A glutamate on a helix of the archaeal signal recognition particle 19 kDa protein sits in the middle of this site, hydrogen-bonded to two loops of a nanobody. Experimental measurements play no part here: structures and binding effects alike are computational predictions.

Target: MSEMIVYPAYIDATLKKSEGRYIAKRHAVPDPTVEEMMRAAENLGILIEVEREKAYPRQWWKKGRLRVKKTKSKGVVLREIAEEIRKMRAQRS

Starting nanobody: QVQLVESGGGLVQVGGSLRLSCVVSGSVSDGYTMGWYRQAPGKRREMVADISSRLITDYAGSVKGRFTISRDNAKKTSYLQMNNVKPEDTGVYYCRLLSFGTYWGQGTQVTVSS

Predicted starting complex, target first:
Amino acid sequence: MSEMIVYPAYIDATLKKSEGRYIAKRHAVPDPTVEEMMRAAENLGILIEVEREKAYPRQWWKKGRLRVKKTKSKGVVLREIAEEIRKMRAQRS
Amino acid sequence: QVQLVESGGGLVQVGGSLRLSCVVSGSVSDGYTMGWYRQAPGKRREMVADISSRLITDYAGSVKGRFTISRDNAKKTSYLQMNNVKPEDTGVYYCRLLSFGTYWGQGTQVTVSS
């Protein structure tokens, strides 16, 4: 089984790509939390583990990352997580 | 305070079937993944199957087509239906609950005899 690590920075619309955003800003979400990402990955059936003590380089204050199943290309998996977060946020409001 | 209790393990003949159950007790928020892992003596614990809160399933290649994971959310229970078992399926089977944290059961022995 192929796996990948997902940091909050990868899908964060408030960051530049040089700061760690992997997907296009239009697909990203502002200030995602590891808890939102965990819920999204769990909803999508790809969550393997939550690693709460790991931080993205240059963002040491923003702890947490996921291990997820790499069921599709990296960009597609990340966009699906971001889209699920958008759906979750819309349901709260 | 989350506890996982496995049941249904035992001796089964090659080619036979066995059904494992795992009951979750204690307070658990919605949106958790349940899984089954197994460990043979001297080997690492390996994933067998898991099922998300939205019933999305995944299987290890070695059990695909033979094992089926399911869950009953009202009973907070997951099931592993083991069909056409092989000697290499022998081991201790552990239930896993994944939420923001990870919880494990104590394990149930499955022994496949020829």
């Amino acid at each position: 089984m192929s796996e990948m690590i997902v940091y909050p920075a990868y899908i964060d619309a408030t960051l530049k790509k040089s700061e760690g955003r992997y997907i296009a800003k239009r697909h990203a979400v502002p200030d995602p939390t590891v808890e939102e990402m965990m819920r999204a990955a769990e909803n999508l059936g790809i969550l393997i583990e939550v690693e709460r003590e790991k931080a993205y380089p240059r963002q040491w204050w923003k702890k947490g990352r996921l291990r997820v199943k790499k069921t599709k290309s990296k960009g597609v998996v990340l966009r699906e997580i971001a889209e699920e977060i958008r759906k979750m946020r819309a349901q709260r409001s | 305070q989350v506890q996982l209790v496995e049941s249904g393990g035992g001796l089964v003949q090659v080619g036979g079937s066995l059904r494992l159950s795992c009951v979750v007790s204690g307070s658990v928020s919605d949106g958790y993944t349940m899984g089954w892992y197994r460990q043979a003596p001297g080997k690492r614990r390996e994933m067998v199957a898991d099922i998300s809160s939205r019933l999305i399933t995944d299987y290890a290649g070695s059990v695909k087509g033979r094992f089926t994971i399911s869950r009953d959310n009202a009973k907070k229970t997951s099931y592993l239906q083991m069909n056409n078992v092989k000697p290499e399926d022998t081991g201790v089977y552990y239930c896993r609950l994944l939420s923001f944290g990870t919880y494990w059961g104590q394990g149930t022995q499955v022994t496949v005899s020829s």

Numbering is sequential along each chain, with no antibody scheme applied. The glutamate is the target's Glu42, held by CDR1 and CDR2, while CDR3 reaches both the helix and a nearby strand. Each trial mutates the parent, the best design so far. Mutated residues always belong to the nanobody, and the partners they contact belong to the target.

Trial 1 pairs R96G with L98M in CDR3. Arg96 hydrogen-bonds to the Ile48 backbone and forms a salt bridge with Glu49, while Leu98 packs against Leu47 and Ile48. Once both are in the sequence, predicted affinity is far lower. No reliable pose emerges. Glycine cannot replace either arginine contact, a plausible cause, though the two mutations are not separated.

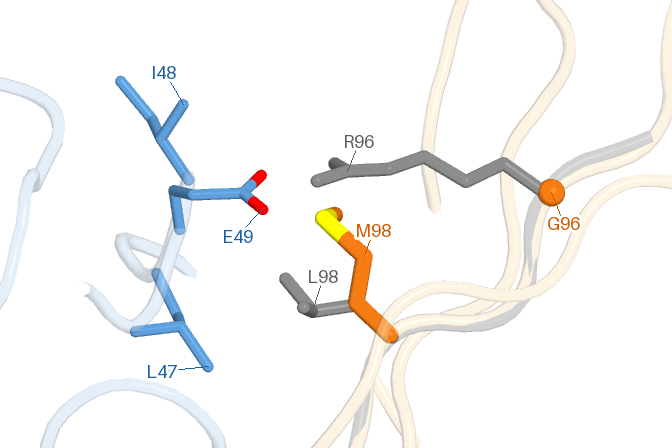
R96G and L98M overlaid on the parent's pose near Leu47, Ile48 and Glu49, with old side chains gray, new ones orange and target residues blue. These views use one predicted model apiece and draw its polar contacts as dashes; only those that persist from model to model count as bonds in the text.

Trial 2 is T33H in CDR1, where threonine hydrogen-bonds to Glu42 through both backbone and side chain. When histidine enters the parent, modelled binding is greatly weakened. The complex becomes uncertain, perhaps because the ring is too bulky for a spot that suits a small hydroxyl.

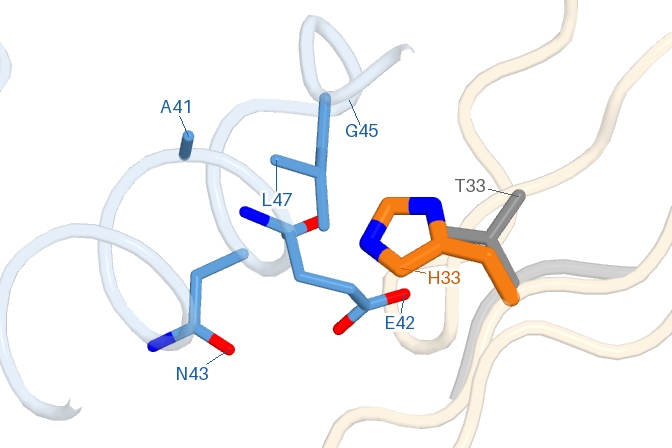
T33H overlaid on the parent's pose near Glu42, Gly45 and Leu47.

Trial 3 combines T33G, S53R and R96F. Thr33 and CDR2's Ser53 both hydrogen-bond to Glu42, and Arg96 holds the strand at Ile48 and Glu49. My read of the prediction is a large loss in affinity. There is no dependable pose, and with polar contacts disturbed on both helix and strand, no single mutation can be blamed.

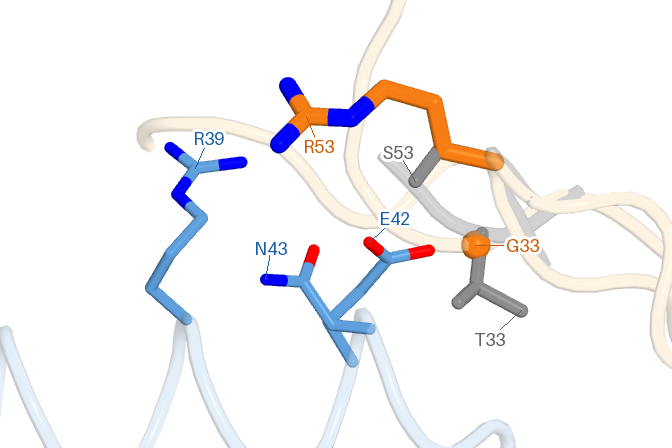
T33G and S53R overlaid on the parent's pose near Arg39, Glu42 and Asn43.

Trial 4 takes R96F alone, replacing the partner of Ile48 and Glu49. Computed affinity turns out far lower. The nanobody again has no convincing placement, so this mutation alone could account for trial 3. Phenylalanine keeps bulk but offers neither charge nor a side-chain hydrogen-bond donor, which the strand's edge seems to need.

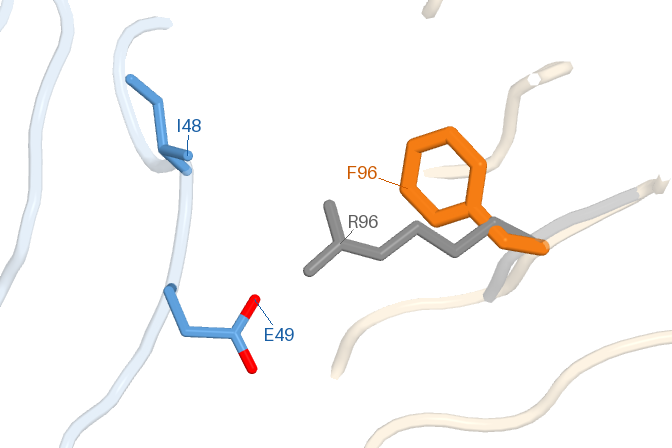
R96F overlaid on the parent's pose beside Ile48 and Glu49.

Trial 5 makes S53T and D58N in CDR2. Ser53 bonds twice to Glu42, and Asp58 lies against Lys69 in a salt bridge. Introduced into this binder, the pair severely impairs predicted binding. Thr53 keeps only the backbone bond. Asn58 gives up the salt bridge but touches Met1 and Lys69 and bonds to the Gly45 backbone. Elsewhere, the nanobody's Asp30 gains a salt bridge to Arg39, Thr33 loses its backbone bond to Glu42, and Phe100 leaves Glu35 and Met38. A looser grip along the helix may explain the drop.

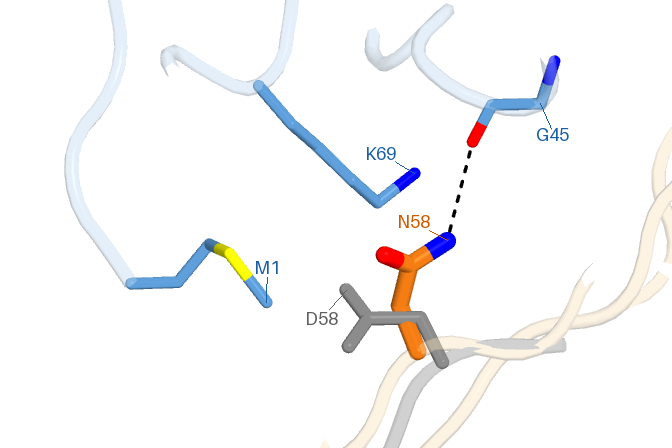
D58N with Met1, Gly45 and Lys69.

Trial 6, T33K, puts a positive charge in place of the threonine bonded to Glu42. With lysine in the sequence, expected affinity is far lower. No trustworthy pose results, despite the complementary charge. As with histidine, the side chain is probably too large for this close approach.

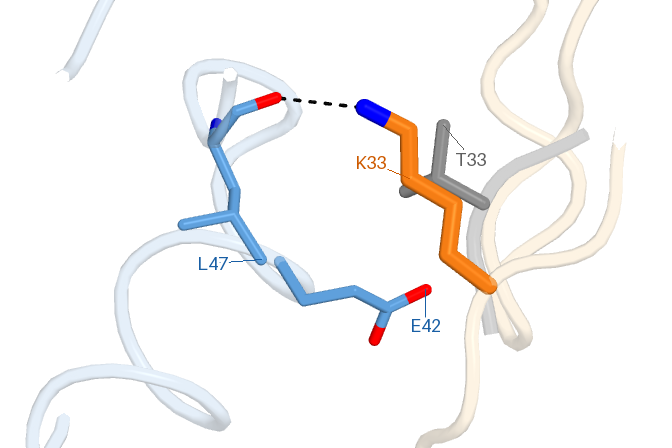
T33K with Glu42 and Leu47.

Trial 7 is S99G, at a CDR3 serine that only grazes Met38 and Val50. When it enters the parent, modelled binding is sharply weakened. The pose is no longer well defined, which such faint contacts do not explain. Glycine may make the loop too flexible.

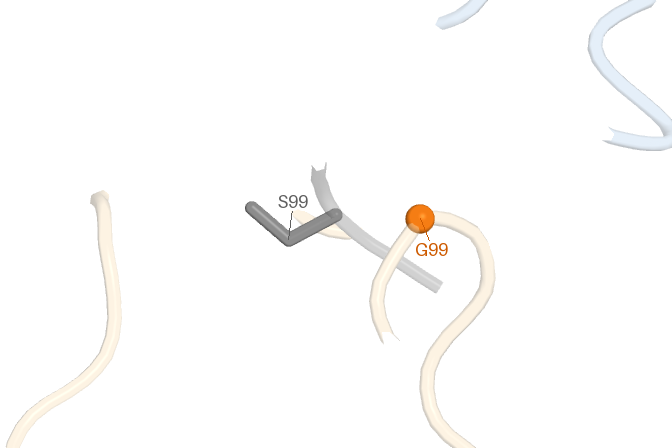
S99G overlaid on the parent's pose, with no target residue near enough to draw.

Trial 8 joins D58N to F100L. Asp58 pairs with Lys69, and CDR3's Phe100 rests on Val34, Glu35 and Met38 of the helix. I read the prediction as a loss in affinity. Asn58 trades its salt bridge for a bond to the Gly45 backbone, Leu100 keeps Glu35 and Met38 but misses Val34, and Thr33 loses its backbone bond to Glu42. These losses may add up, but their shares are unknown.

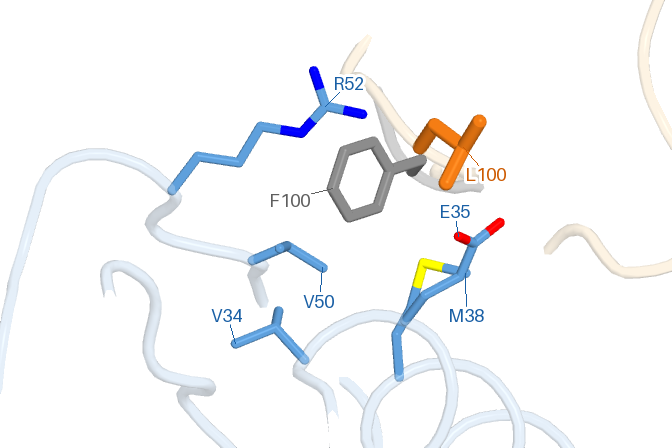
F100L with Val34, Glu35, Met38, Val50 and Arg52.

Trial 9 makes F100W and G101D. Phe100 covers Val34, Glu35 and Met38, while Gly101 has no lasting contact. Predicted affinity comes out higher, and this becomes the parent. Trp100 keeps those partners and also reaches Val50 and Arg52. Asp101 forms a salt bridge with Arg52, although Arg96 loses its own with Glu49. The broader ring, the new charge pair or both could be responsible.

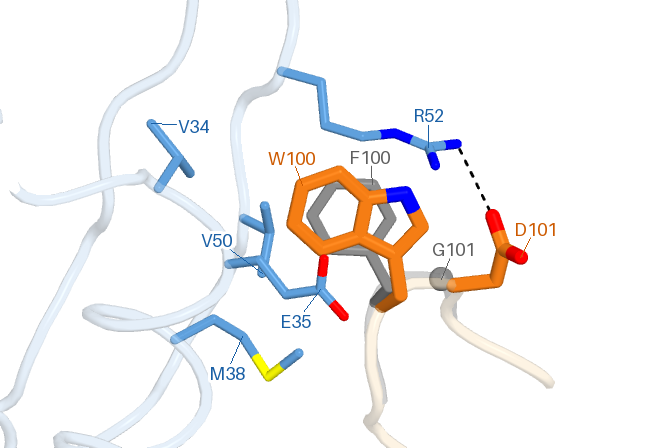
F100W and G101D with Val34, Glu35, Met38, Val50 and Arg52.

Trial 10 is R96M, at an arginine now left with only its bond to the Ile48 backbone. In this binder, methionine badly impairs computed binding. The complex cannot be placed with confidence. Methionine is long and flexible but has no side-chain donor, so the backbone bond looks important even without the Glu49 salt bridge.

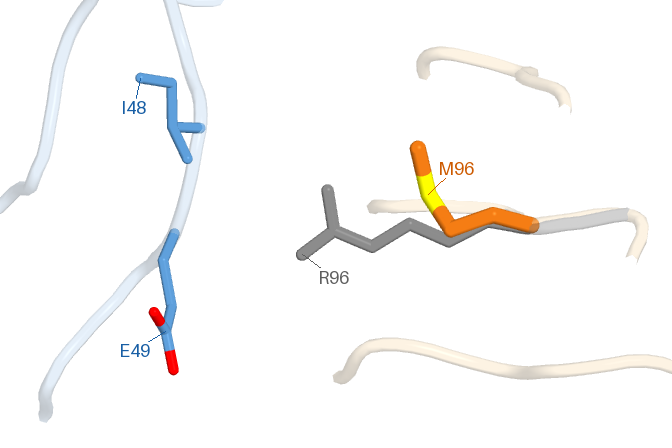
R96M overlaid on the parent's pose beside Ile48 and Glu49.

Trial 11 combines S53T, L98V and W100L. Ser53 bonds to Glu42, Leu98 touches Leu47 and Ile48, and Trp100 spans the patch from Val34 to Arg52. Once all three are in, predicted affinity is higher, and they carry forward. Thr53 keeps both Glu42 bonds this time, Val98 touches only Leu47, and Leu100 only Glu35 and Met38. Reduced packing does not explain a gain, and none of the three can be credited alone. Thr53 and Leu100 both appeared in earlier losses, so their effect may depend on the surrounding sequence.

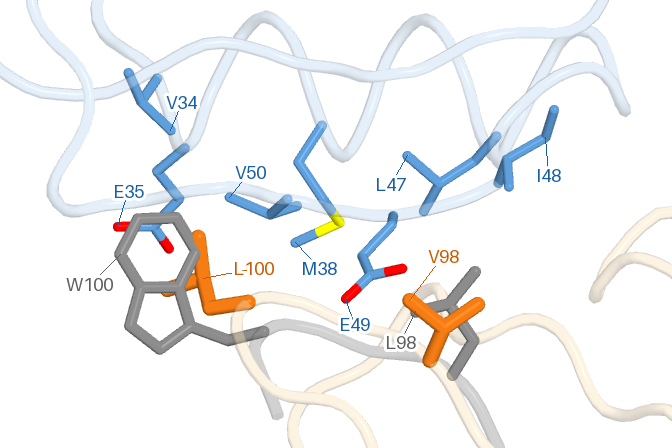
L98V and W100L with Glu35, Met38, Leu47, Ile48 and Val50.

Trial 12 is G31V in CDR1. This glycine, whose backbone bonded to Arg39 at the start, now just brushes Met38 and Glu42. When valine enters the parent, modelled binding improves, and the mutation is kept. Val31 packs against Arg39 and Glu42, and neighbouring Asp30 gains a salt bridge to Arg39. Valine probably fills empty space along the carbon stems of these charged residues and may also steady the loop.

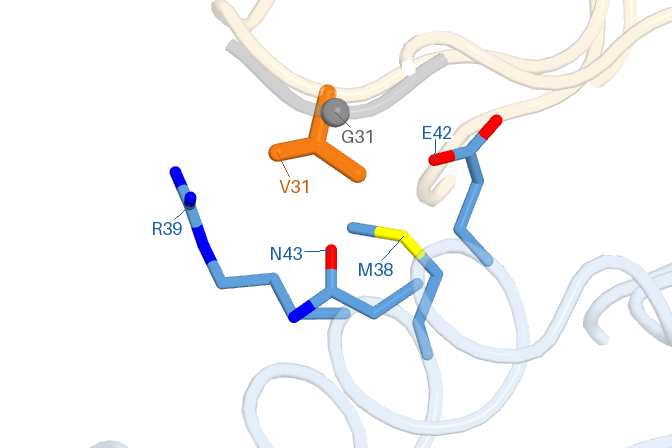
G31V with Met38, Arg39, Glu42 and Asn43.

Trial 13 is T102A in CDR3, where the threonine's original hydrogen bond to Glu49 has faded to a glancing contact. My read of the prediction is no real difference, so the parent stays. Ala102 makes no persistent contact, suggesting that the hydroxyl contributes little by now.

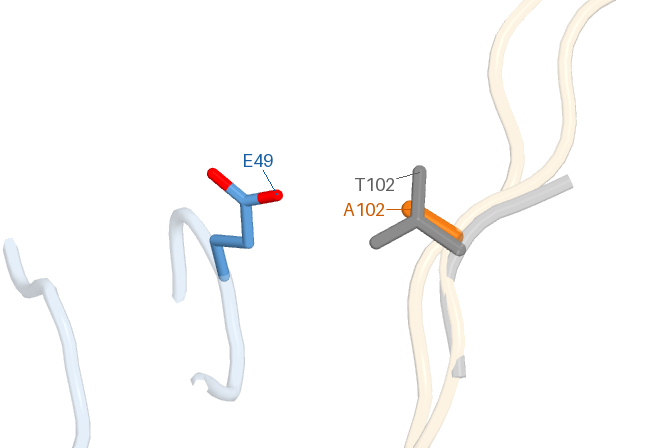
T102A with Glu49.

Trial 14 pairs D50E with R96F. Asp50 in CDR2 forms a salt bridge with Lys69, and Arg96 bonds to the Ile48 backbone. Expected affinity turns out far lower. No credible pose remains. R96F did the same alone in an earlier parent, so this says little about lengthening the acid at position 50.

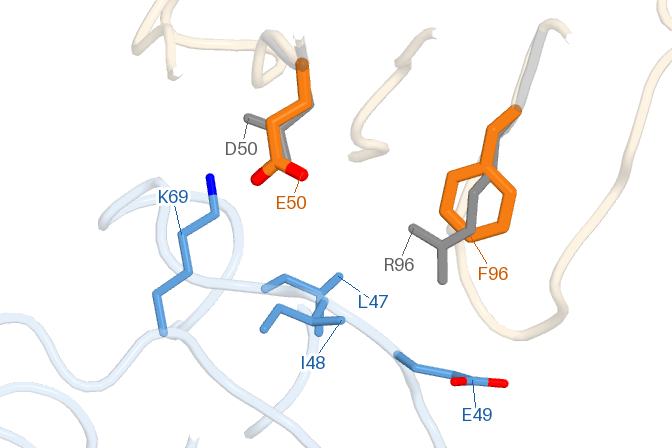
D50E and R96F overlaid on the parent's pose near Ile48, Glu49 and Lys69.

Trial 15 isolates D58N, at the aspartate that lies against Lys69 and pairs with its charge. Introduced into this binder, it has essentially no effect on predicted binding and is not adopted. Asn58 still touches Lys69 and bonds to the Gly45 backbone, which may offset the lost salt bridge. The drops in trials 5 and 8 therefore cannot simply be assigned to it, though their parent was different.

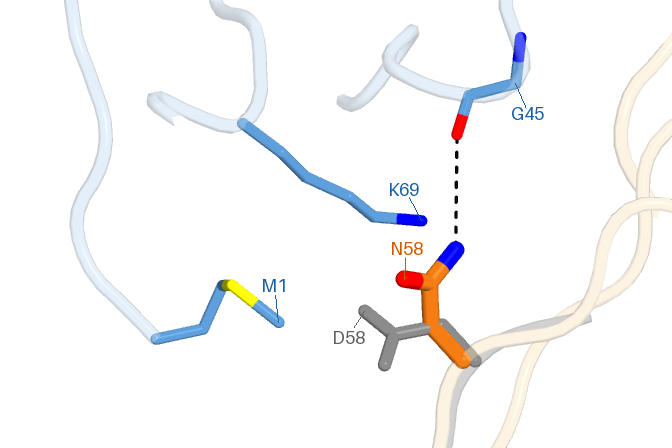
D58N with Met1, Gly45 and Lys69.

Trial 16 is V98D, at the valine resting on Leu47. With aspartate in the sequence, computed affinity is far lower. The model finds no reliable pose. Burying a carboxylate against leucine is likely to be costly, and nearby Glu49 may add repulsion.

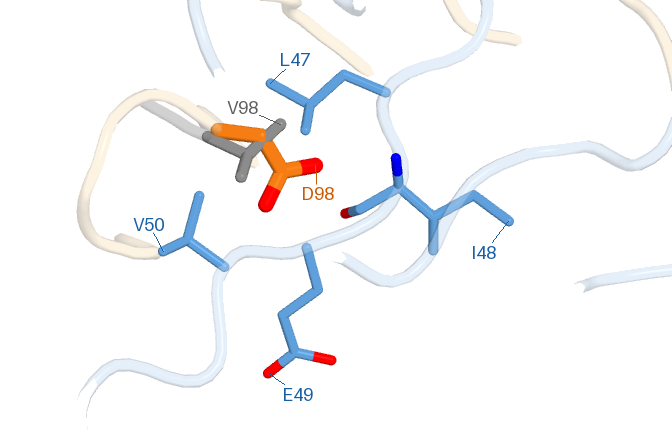
V98D overlaid on the parent's pose near Leu47, Ile48, Glu49 and Val50.

Trial 17 is L100A, shortening the side chain that lies on Glu35 and Met38. When it enters the parent, predicted binding is greatly weakened. Ala100 holds no steady contact, and the nanobody shifts on the target. A methyl group seems too short to reach a patch that leucine, phenylalanine and tryptophan all contact.

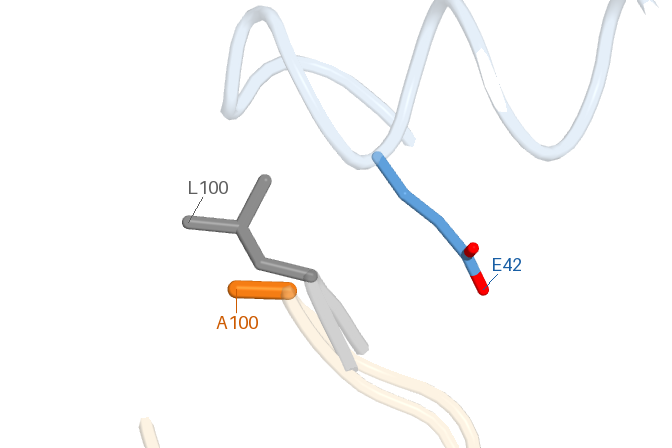
L100A with Glu42, the parent overlaid on the new pose.

The best design overall comes from trial 12 and differs from the start by G31V, S53T, L98V, F100L and G101D. Its predicted binding is far better than the starting nanobody's, and its interface is modelled with confidence.

Final nanobody: QVQLVESGGGLVQVGGSLRLSCVVSGSVSDVYTMGWYRQAPGKRREMVADISTRLITDYAGSVKGRFTISRDNAKKTSYLQMNNVKPEDTGVYYCRLVSLDTYWGQGTQVTVSS

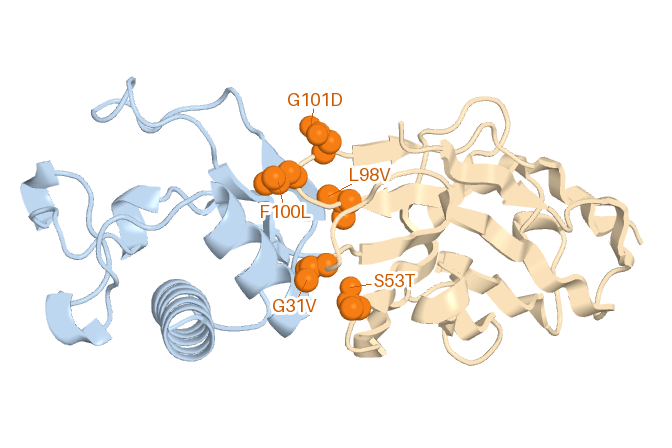
The whole final complex, with the target pale blue, the nanobody pale orange and side chains that differ from the start as orange spheres.

For this target, the predictions favor small hydroxyl side chains at nanobody positions 33 and 53 to hold Glu42, and arginine at 96 to bond to the Ile48 backbone. They favor valine at 31 against Arg39 and Glu42, a nonpolar residue at 98 against Leu47, and one at least as large as leucine at 100 against Glu35 and Met38.

Around that core, the nanobody's Asp30, Asp50 and Asp101 pair with the target's Arg39, Lys69 and Arg52. Its Arg54 meets Asn43 and Glu84, and its Ile56 covers Leu44 and Gly45. None of these five is tested alone, so their individual worth is uncertain. Position 58 tolerates asparagine and position 102 alanine in the best design. The predictions argue against bulky residues at 33, nonpolar replacements at 96, an acid at 98, glycine at 99 and alanine at 100.